Side-chain preferences of an antibody Fv against an archaeal ACT domain-containing protein

The target is an ACT domain-containing protein from Euryarchaeota, possibly one domain of a larger chain. The site is a stretch of β-strands, rich in glutamate and dotted with hydrophobic residues, together with an adjacent helix. All structures here are computed, and every statement about binding rests on a prediction of the interface rather than a measurement.

Target sequence: MKKYSIVRLKENKIEFPEDVFEALELEKCEYILIETDPDEKEAVISPLAAKGSDLVEINLILKNIPGASAKVDLFLGENLINILYEEGEMIDDDKSTNVRLVDISKSKLTVEDIKKHLKDLDVIEEFEVLKI

Starting Fv: VH: DVQLQESGPSLVKPSQTLSLTCSVTGDSIGRLHNSWIRKFPGNRLEYMGYVRFSGSTDYNPSLKSRISITRDTSKNQYYLDLNSVTTEDTATYYCANLFKGYWGQGTLVTVSA VL: DIVLTQSPATLSVTPGNSVSLSCRASQSVDDDLHWYQQKSHESPRLLIKAASERHSGIPSRFSGSGSGTDFTLSINSVETEDFGMYFCQQRYSYPQTFGGGTKLEIK

Predicted starting complex, target first:
Amino acid sequence: MKKYSIVRLKENKIEFPEDVFEALELEKCEYILIETDPDEKEAVISPLAAKGSDLVEINLILKNIPGASAKVDLFLGENLINILYEEGEMIDDDKSTNVRLVDISKSKLTVEDIKKHLKDLDVIEEFEVLKI
Amino acid sequence: DVQLQESGPSLVKPSQTLSLTCSVTGDSIGRLHNSWIRKFPGNRLEYMGYVRFSGSTDYNPSLKSRISITRDTSKNQYYLDLNSVTTEDTATYYCANLFKGYWGQGTLVTVSA
Amino acid sequence: DIVLTQSPATLSVTPGNSVSLSCRASQSVDDDLHWYQQKSHESPRLLIKAASERHSGIPSRFSGSGSGTDFTLSINSVETEDFGMYFCQQRYSYPQTFGGGTKLEIK
Repeated sequence: MKKYSIVRLKENKIEFPEDVFEALELEKCEYILIETDPDEKEAVISPLAAKGSDLVEINLILKNIPGASAKVDLFLGENLINILYEEGEMIDDDKSTNVRLVDISKSKLTVEDIKKHLKDLDVIEEFEVLKI
Repeated sequence: DVQLQESGPSLVKPSQTLSLTCSVTGDSIGRLHNSWIRKFPGNRLEYMGYVRFSGSTDYNPSLKSRISITRDTSKNQYYLDLNSVTTEDTATYYCANLFKGYWGQGTLVTVSA
Repeated sequence: DIVLTQSPATLSVTPGNSVSLSCRASQSVDDDLHWYQQKSHESPRLLIKAASERHSGIPSRFSGSGSGTDFTLSINSVETEDFGMYFCQQRYSYPQTFGGGTKLEIK
């Protein structure tokens, strides 16, 4: 069931109404995601990660071949690396840009381990791993 | 050969928006991290942020939501808008791909009344 | 933010001698430490990536070492073209940061 709240905008800040805070379960949250569409002048706010999360952003240039994303996601899943947000878009016939925002808190892998494994995936042309 | 070139005004008044263009030739802006970096008087470098080919961005929190980085893939260009500038924003602005080691020549922007 | 401290701030050297430049991080950045050179009126040039990997086209007299928090850029037999500013940068943690620089100048 959709609900709405009216909040007075003061400066560049809003305070979440209690019912929004509870509906999104934000008391368990350390991070939220804000996805903005400036053409429609809309934003979606969602919980991103619970307290205790260890966030890492993985930026990828993948070969534009079948199964490239799946190989990356299989590696992440096999190592208990939870994908919180992802996007992908074709650059041209040969390459795509991809992002995986992940939580590594339950994984045995360090950032260094992740980089070593990504170097071995032939579907990846370029990558960068950044702790948040 | 890959070339990055900054363009835009060299003088901006306080409270206005600083707007710059990075034109990329010899490669697609689909590379990782279409970045803006600035160098202040006194040789301090600051990483400002980047935009991906998809249009999504990561910004340095120090810029307090004053920054917007956008791109136009059909023109192979990306852009910097810095709002509400002060004299503290006087710097040489570079577009760069730090992962590949490509830098533009830099453009000095002076913020002065 | 991870603070990178470069030392010395200025290093005077006679061409032909060797030098070492230090970059110290406020916390571990693994090997995600990169070195740039900037000569007067030029844009920065990538020298060393990932602490020790010399970038394409960089002369062998440049080398990098270190991991974690302590990093060194070494220049063997400094040439006159090497004078200028040297910066380190970490790309381990958001936001990426630069060191304050070391100026290499003729003695």

Numbering is sequential along each chain. Binder residues are marked heavy or light, and all others belong to the target. Initially the heavy chain lies across the strands from E87 to E128, while the light chain meets L130, K131 and the helix bearing V111, E112 and K115. Each design is built on the incumbent, the best so far, and compared with it.

The first design combines heavy G30T/R31K with light D30E. Heavy G30 grazes I61 and I91, heavy R31 has no steady partner, and light D30 lies near the like-charged E112. The result is a predicted gain, and it becomes the incumbent. Light E30 packs against T110, V111 and E112 and hydrogen-bonds to the backbone of the latter two, suggesting that the longer side chain reaches the start of the helix. The heavy changes add little visible contact, although their share cannot be separated.

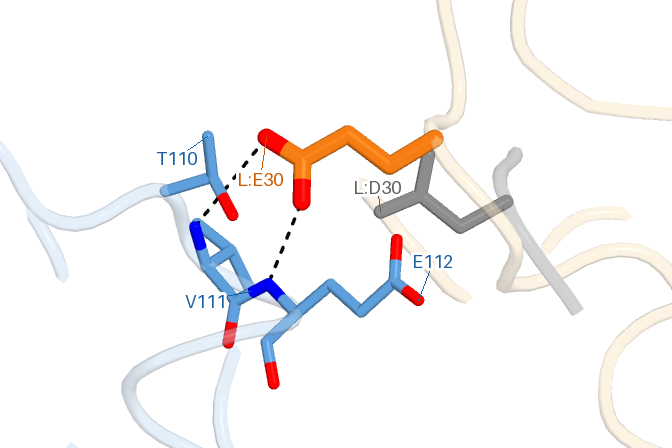
Light D30E beside T110, V111 and E112, with the old side chain gray, the new one orange and target residues blue. These views use one predicted model apiece and draw its polar contacts as dashes; the text counts only contacts that most of the models share.

Next come heavy H33L/K100R and light R91Y/Y94L. Heavy H33 hydrogen-bonds to E128, heavy K100 pairs with E126, light R91 brushes V129 and L130, and light Y94 bonds to K131 backbone to backbone. This set is computed to be favorable and is carried forward. Heavy L33 packs on E128, heavy R100 bridges both E126 and E128, and light Y91 remains marginal. Light L94 and heavy F99 both rest on L130, so better hydrophobic cover there may contribute.

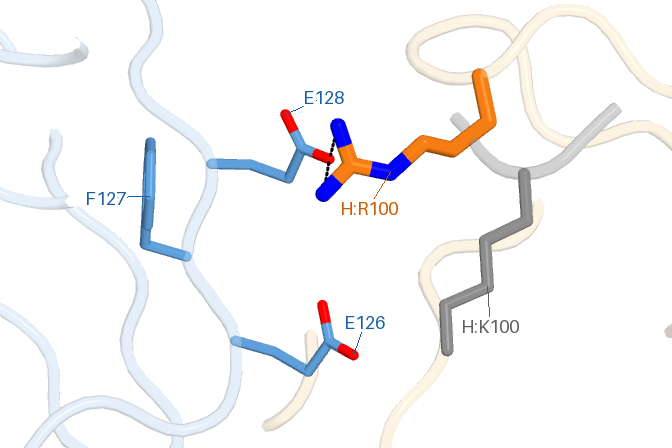
Heavy K100R with E126, F127 and E128.

Heavy R52V with light D32N/Y92I alters three interface residues: heavy R52 forms a salt bridge with E57, light D32 another with K115, and light Y92 packs on V111 and K131. The predicted loss is large, and no reliable pose emerges. Removing both ion pairs along with an aromatic ring plausibly leaves too little to orient the Fv.

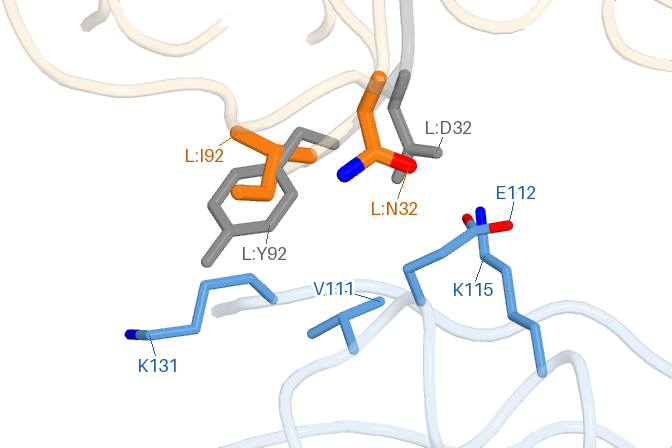
Light Y92I/D32N laid onto the earlier pose, with V111, E112, K115 and K131.

The same positions change in heavy R52H/F53H with light D32M/Y92R, which also replaces the heavy F53 ring lying on N59, L60, I61 and E126. This design is predicted to destabilize the complex. The Fv adopts a different pose, with heavy H52 against S69, A70 and D73, heavy H53 on E86, and light M32 and R92 only skimming E78. The move suggests that the replaced residues collectively help to specify the original site.

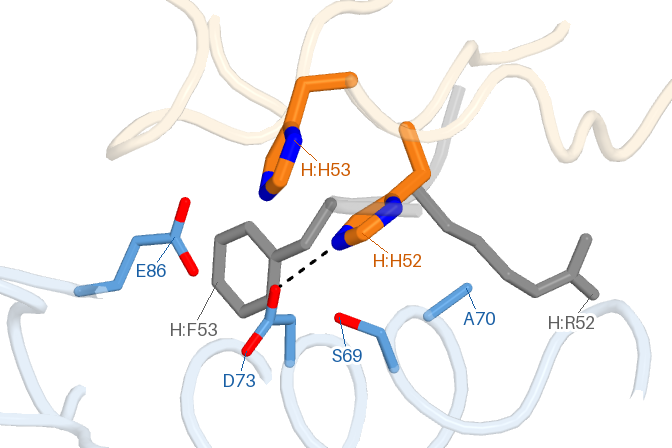
Heavy F53H/R52H with S69, A70, D73 and E86, the earlier binder superposed on this design's pose.

Heavy R100S, made alone, tests the salt bridges to E126 and E128. Predicted binding is essentially unchanged, and the incumbent stays. The serine finds no steady partner, while heavy R52 picks up N59. These bridges therefore appear dispensable, perhaps because their attraction only repays the cost of shedding water, and they are unlikely to explain the earlier gain.

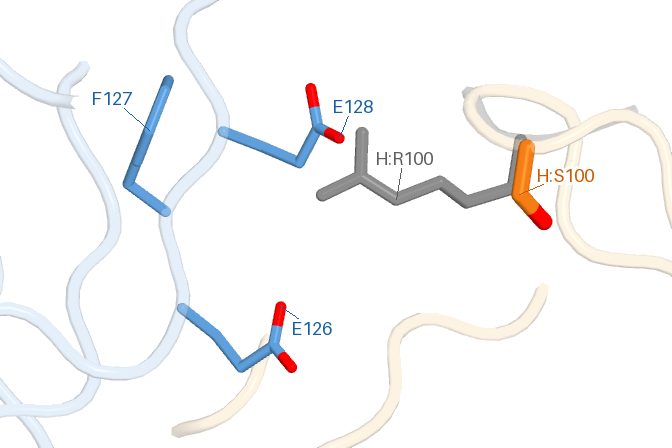
Heavy R100S with E126, F127 and E128.

In heavy F99V/R100K with light Y92D, the outgoing residues are the phenylalanine on E128 and L130, the arginine between the glutamates, and the tyrosine on V111 and K131. The combination is computed to be strongly unfavorable. Heavy K100 retains E126 and light D92 gains a salt bridge to K131, but heavy V99 no longer reaches L130, and light D92 and E30 both lose V111. A new ion pair seems a poor exchange for this hydrophobic packing.

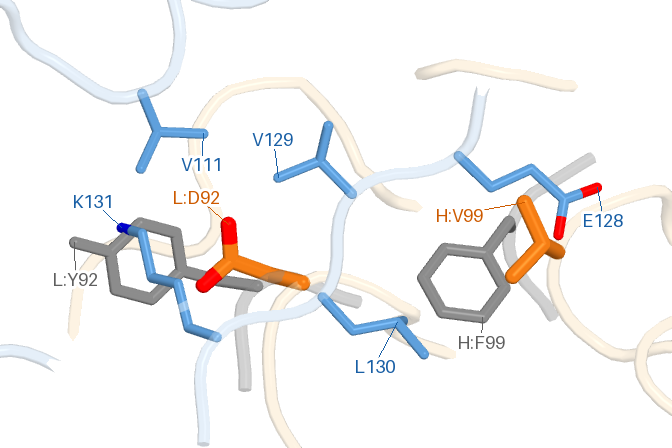
Light Y92D and heavy F99V with V111, E128, L130 and K131.

Heavy Y50F/F99K with light E30M replaces a tyrosine hydrogen-bonded to E57, the ring on E128 and L130, and the glutamate bonded to T110 and the helix backbone. A predicted loss follows. Heavy F50 packs on L130, and heavy K99 bonds to the F127 backbone and takes over the E128 salt bridge from heavy R100. Light M30 merely touches T110. The missing helix hydrogen bonds and the departure of heavy residue 99 from L130 are both plausible causes.

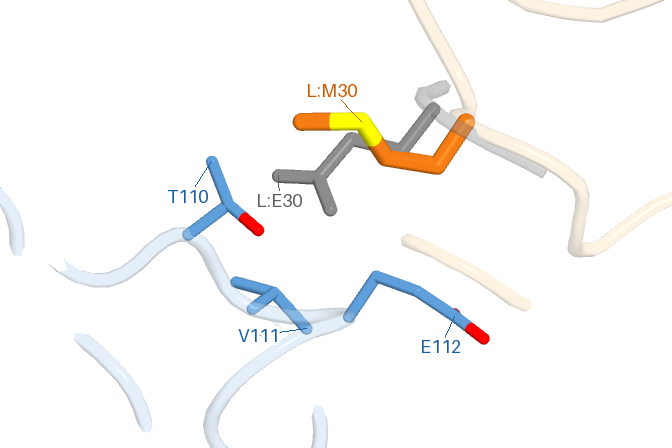
Light E30M with T110, V111 and E112.

Another design joins heavy S54I/F99L to light E30D. Heavy S54 bonds through its backbone to T97, while heavy F99 and light E30 hold the contacts just described. It is predicted to destabilize the complex greatly. Heavy I54 keeps its backbone bond and packs on E87, G88 and T97, but heavy L99 keeps only L130, light D30 has no steady contact, and light Y92 slips off V111. Aspartate again appears too short to engage the helix.

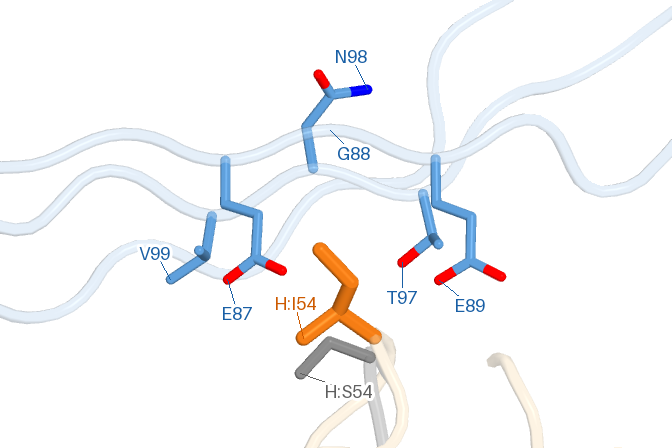
Heavy S54I with E87, G88, E89 and T97.

Heavy R52H is then paired with light S93F/L94M, at positions that contact E57, K131 and L130, respectively. The outcome is a large predicted loss, with no trustworthy placement of the Fv. Histidine is shorter than arginine and mostly neutral, so it probably cannot sustain the E57 bridge, though the light changes may also be responsible.

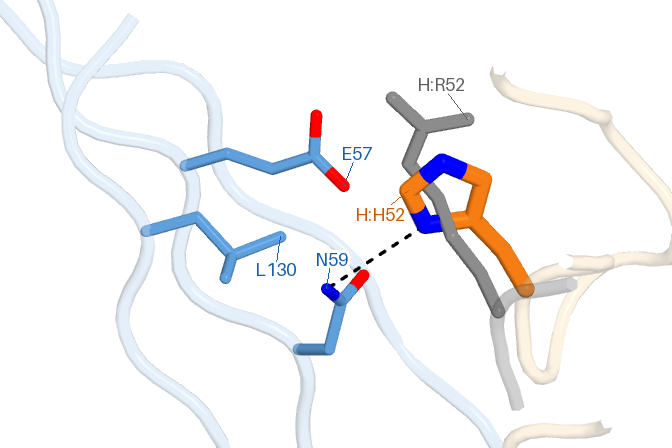
Heavy R52H with E57, N59 and L130.

Heavy L33F/F53I/R100G changes the leucine on E128, the ring over N59 to I61, and the arginine paired with E126 and E128. This is computed to be highly unfavorable, and the pose is too uncertain to supply contacts. Since serine is tolerated at heavy position 100, the lost charge is an unlikely cause. Crowding by heavy F33, branching at heavy I53 or flexibility from heavy G100 might be.

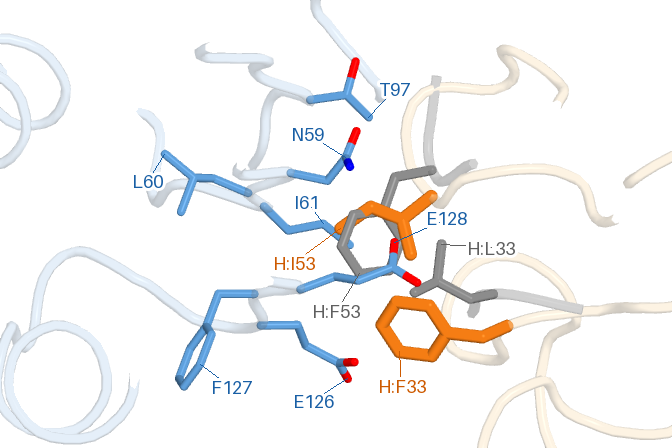
Heavy F53I/L33F with N59, I61, E126 and E128.

Light D31H is a single change at an aspartate close to the like-charged E112. It is predicted to stabilize the complex and enters the incumbent. The histidine packs on E112 and hydrogen-bonds to it, although light E30 gives up its bond to T110. Here the gain belongs to one change, most likely because a repelling neighbor becomes a hydrogen-bond donor.

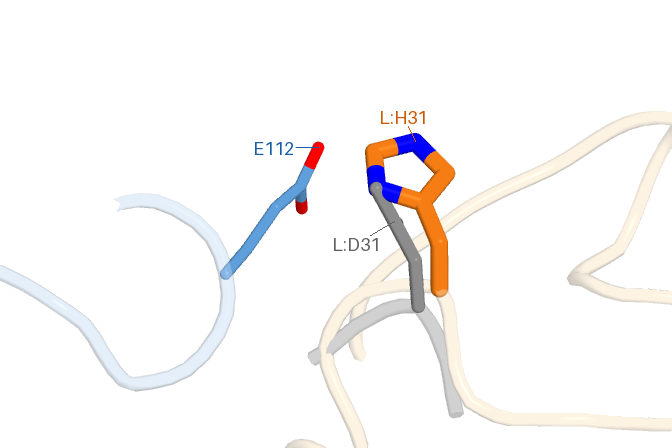
Light D31H with E112.

Heavy Y50F/F53G/S54T reworks CDR-H2, where heavy Y50 bonds to E57 and packs on L130, heavy F53 covers N59 to I61, E126 and F127, and heavy S54 scarcely reaches T97. The design brings a predicted gain and takes over as incumbent. Heavy F50 retains L130, and heavy G53 makes only faint contact. Heavy T54 hydrogen-bonds to E87 and packs on E87 and T97, while the heavy T30 backbone bonds to T97 and heavy K31 settles on I61. Removing the ring may let both loops sit closer to the strands. Neither that ring nor the tyrosine hydroxyl appears essential.

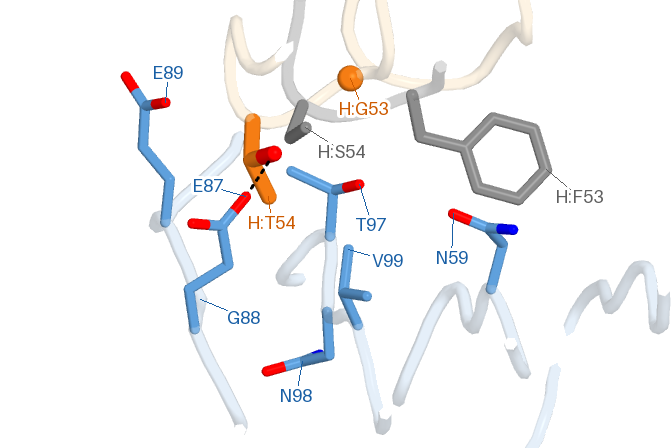
Heavy F53G/S54T with N59, E87, E89 and T97.

Heavy T54S/F99W with light Y92D/S93R acts on the threonine at E87 and T97, the phenylalanine at E128 and L130, the tyrosine at V111 and K131, and a serine that just meets K131. Computed binding suffers a large loss. Heavy S54 keeps the E87 bond without the packing, and heavy W99 keeps both partners. Light D92 pairs with K131, but light R93, although bonded to the I132 backbone, puts a positive charge beside that lysine. As with the previous light Y92D, V111 loses its packing, which may be a shared cause.

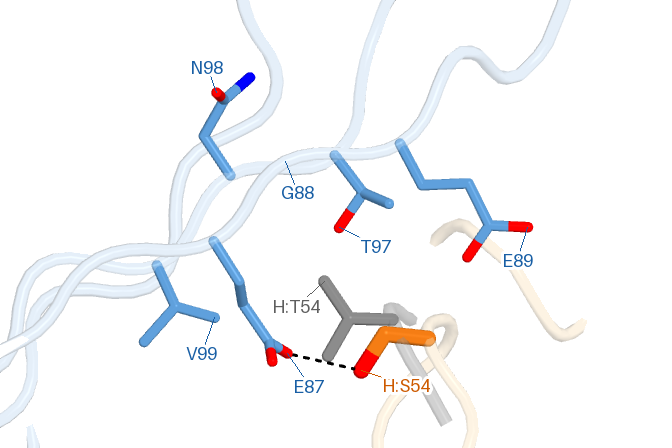
Heavy T54S with E87, G88, E89 and T97.

Heavy G53S/S56H is combined with light E30R/Y91R. Heavy G53 and light Y91 contact the target only lightly, heavy S56 hydrogen-bonds to E87, and light E30 packs on V111 and E112 and bonds to the E112 backbone. The set is predicted to be severely destabilizing and yields no dependable pose, so contacts cannot identify the cause. Arginine at light position 30 might seem suited to E112, but it cannot accept a backbone hydrogen bond as glutamate can.

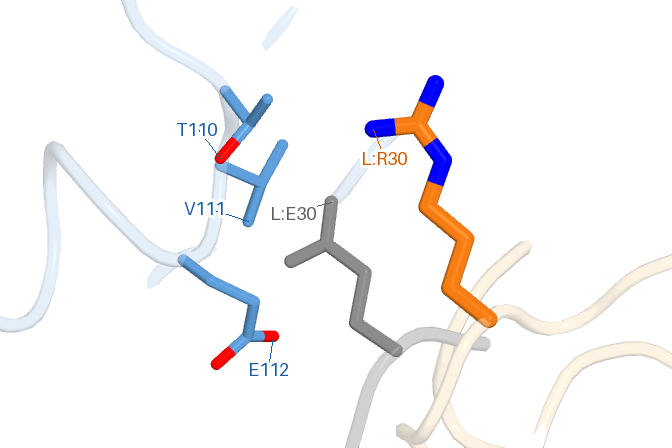
Light E30R with T110, V111 and E112.

Heavy T54G/S56R with light S93F replaces two hydroxyl groups bonded to E87 and the serine at the edge of K131. It is computed to be unfavorable. Heavy R56 forms a salt bridge with E87 and a hydrogen bond with Y85, and light F93 packs on K131. However, heavy G54 makes little contact, and the links from heavy T30 to T97, heavy F50 to L130 and heavy R71 to E89 disappear. The heavy chain seems to sit less snugly despite the new ion pair.

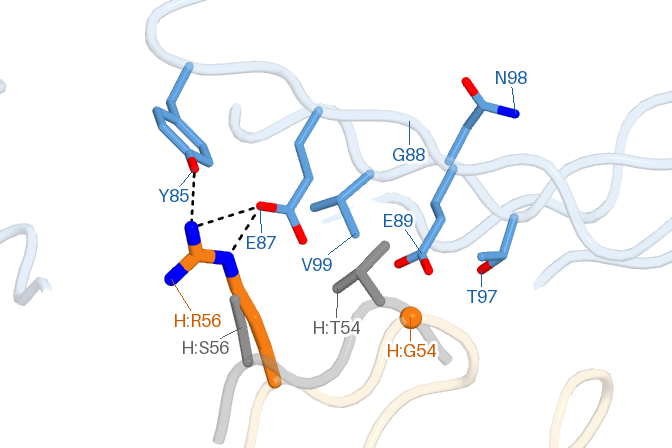
Heavy T54G/S56R with Y85, E87, E89 and T97.

The best design overall is thus the incumbent formed by heavy Y50F/F53G/S54T, which also carries heavy G30T/R31K/H33L/K100R and light D30E/D31H/R91Y/Y94L. Its interface is modelled with confidence and represents a large predicted gain over the start.

Final Fv: VH: DVQLQESGPSLVKPSQTLSLTCSVTGDSITKLLNSWIRKFPGNRLEYMGFVRGTGSTDYNPSLKSRISITRDTSKNQYYLDLNSVTTEDTATYYCANLFRGYWGQGTLVTVSA VL: DIVLTQSPATLSVTPGNSVSLSCRASQSVEHDLHWYQQKSHESPRLLIKAASERHSGIPSRFSGSGSGTDFTLSINSVETEDFGMYFCQQYYSLPQTFGGGTKLEIK

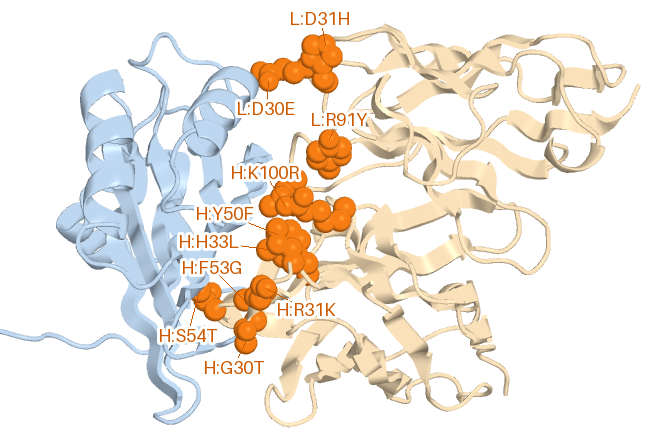
The final complex, with the target pale blue, the binder pale orange and side chains that differ from the start as orange spheres.

For this target, the predictions favor hydrophobic cover of L130 by heavy F50, heavy F99 and light L94, with light Y92 lying across V111 and K131. At the helix they favor a glutamate at light position 30, long enough to reach the backbone, a histidine rather than an acid at light position 31, and light D32 opposite K115. On the strands they favor heavy R52 against E57, and a compact CDR-H2 with glycine at position 53, threonine at 54 and serine at 56, the last two bonding to E87. Most of these preferences are inferred from combined changes, and only light H31 is an isolated gain.

Replacing heavy R52, heavy F99, light E30 or light Y92 always accompanies a predicted loss and is best avoided. So is trading close packing for additional charge: new salt bridges to E87, E128 or K131 do not rescue the designs that give up packing, and those of heavy R100 can be removed at no evident predicted cost.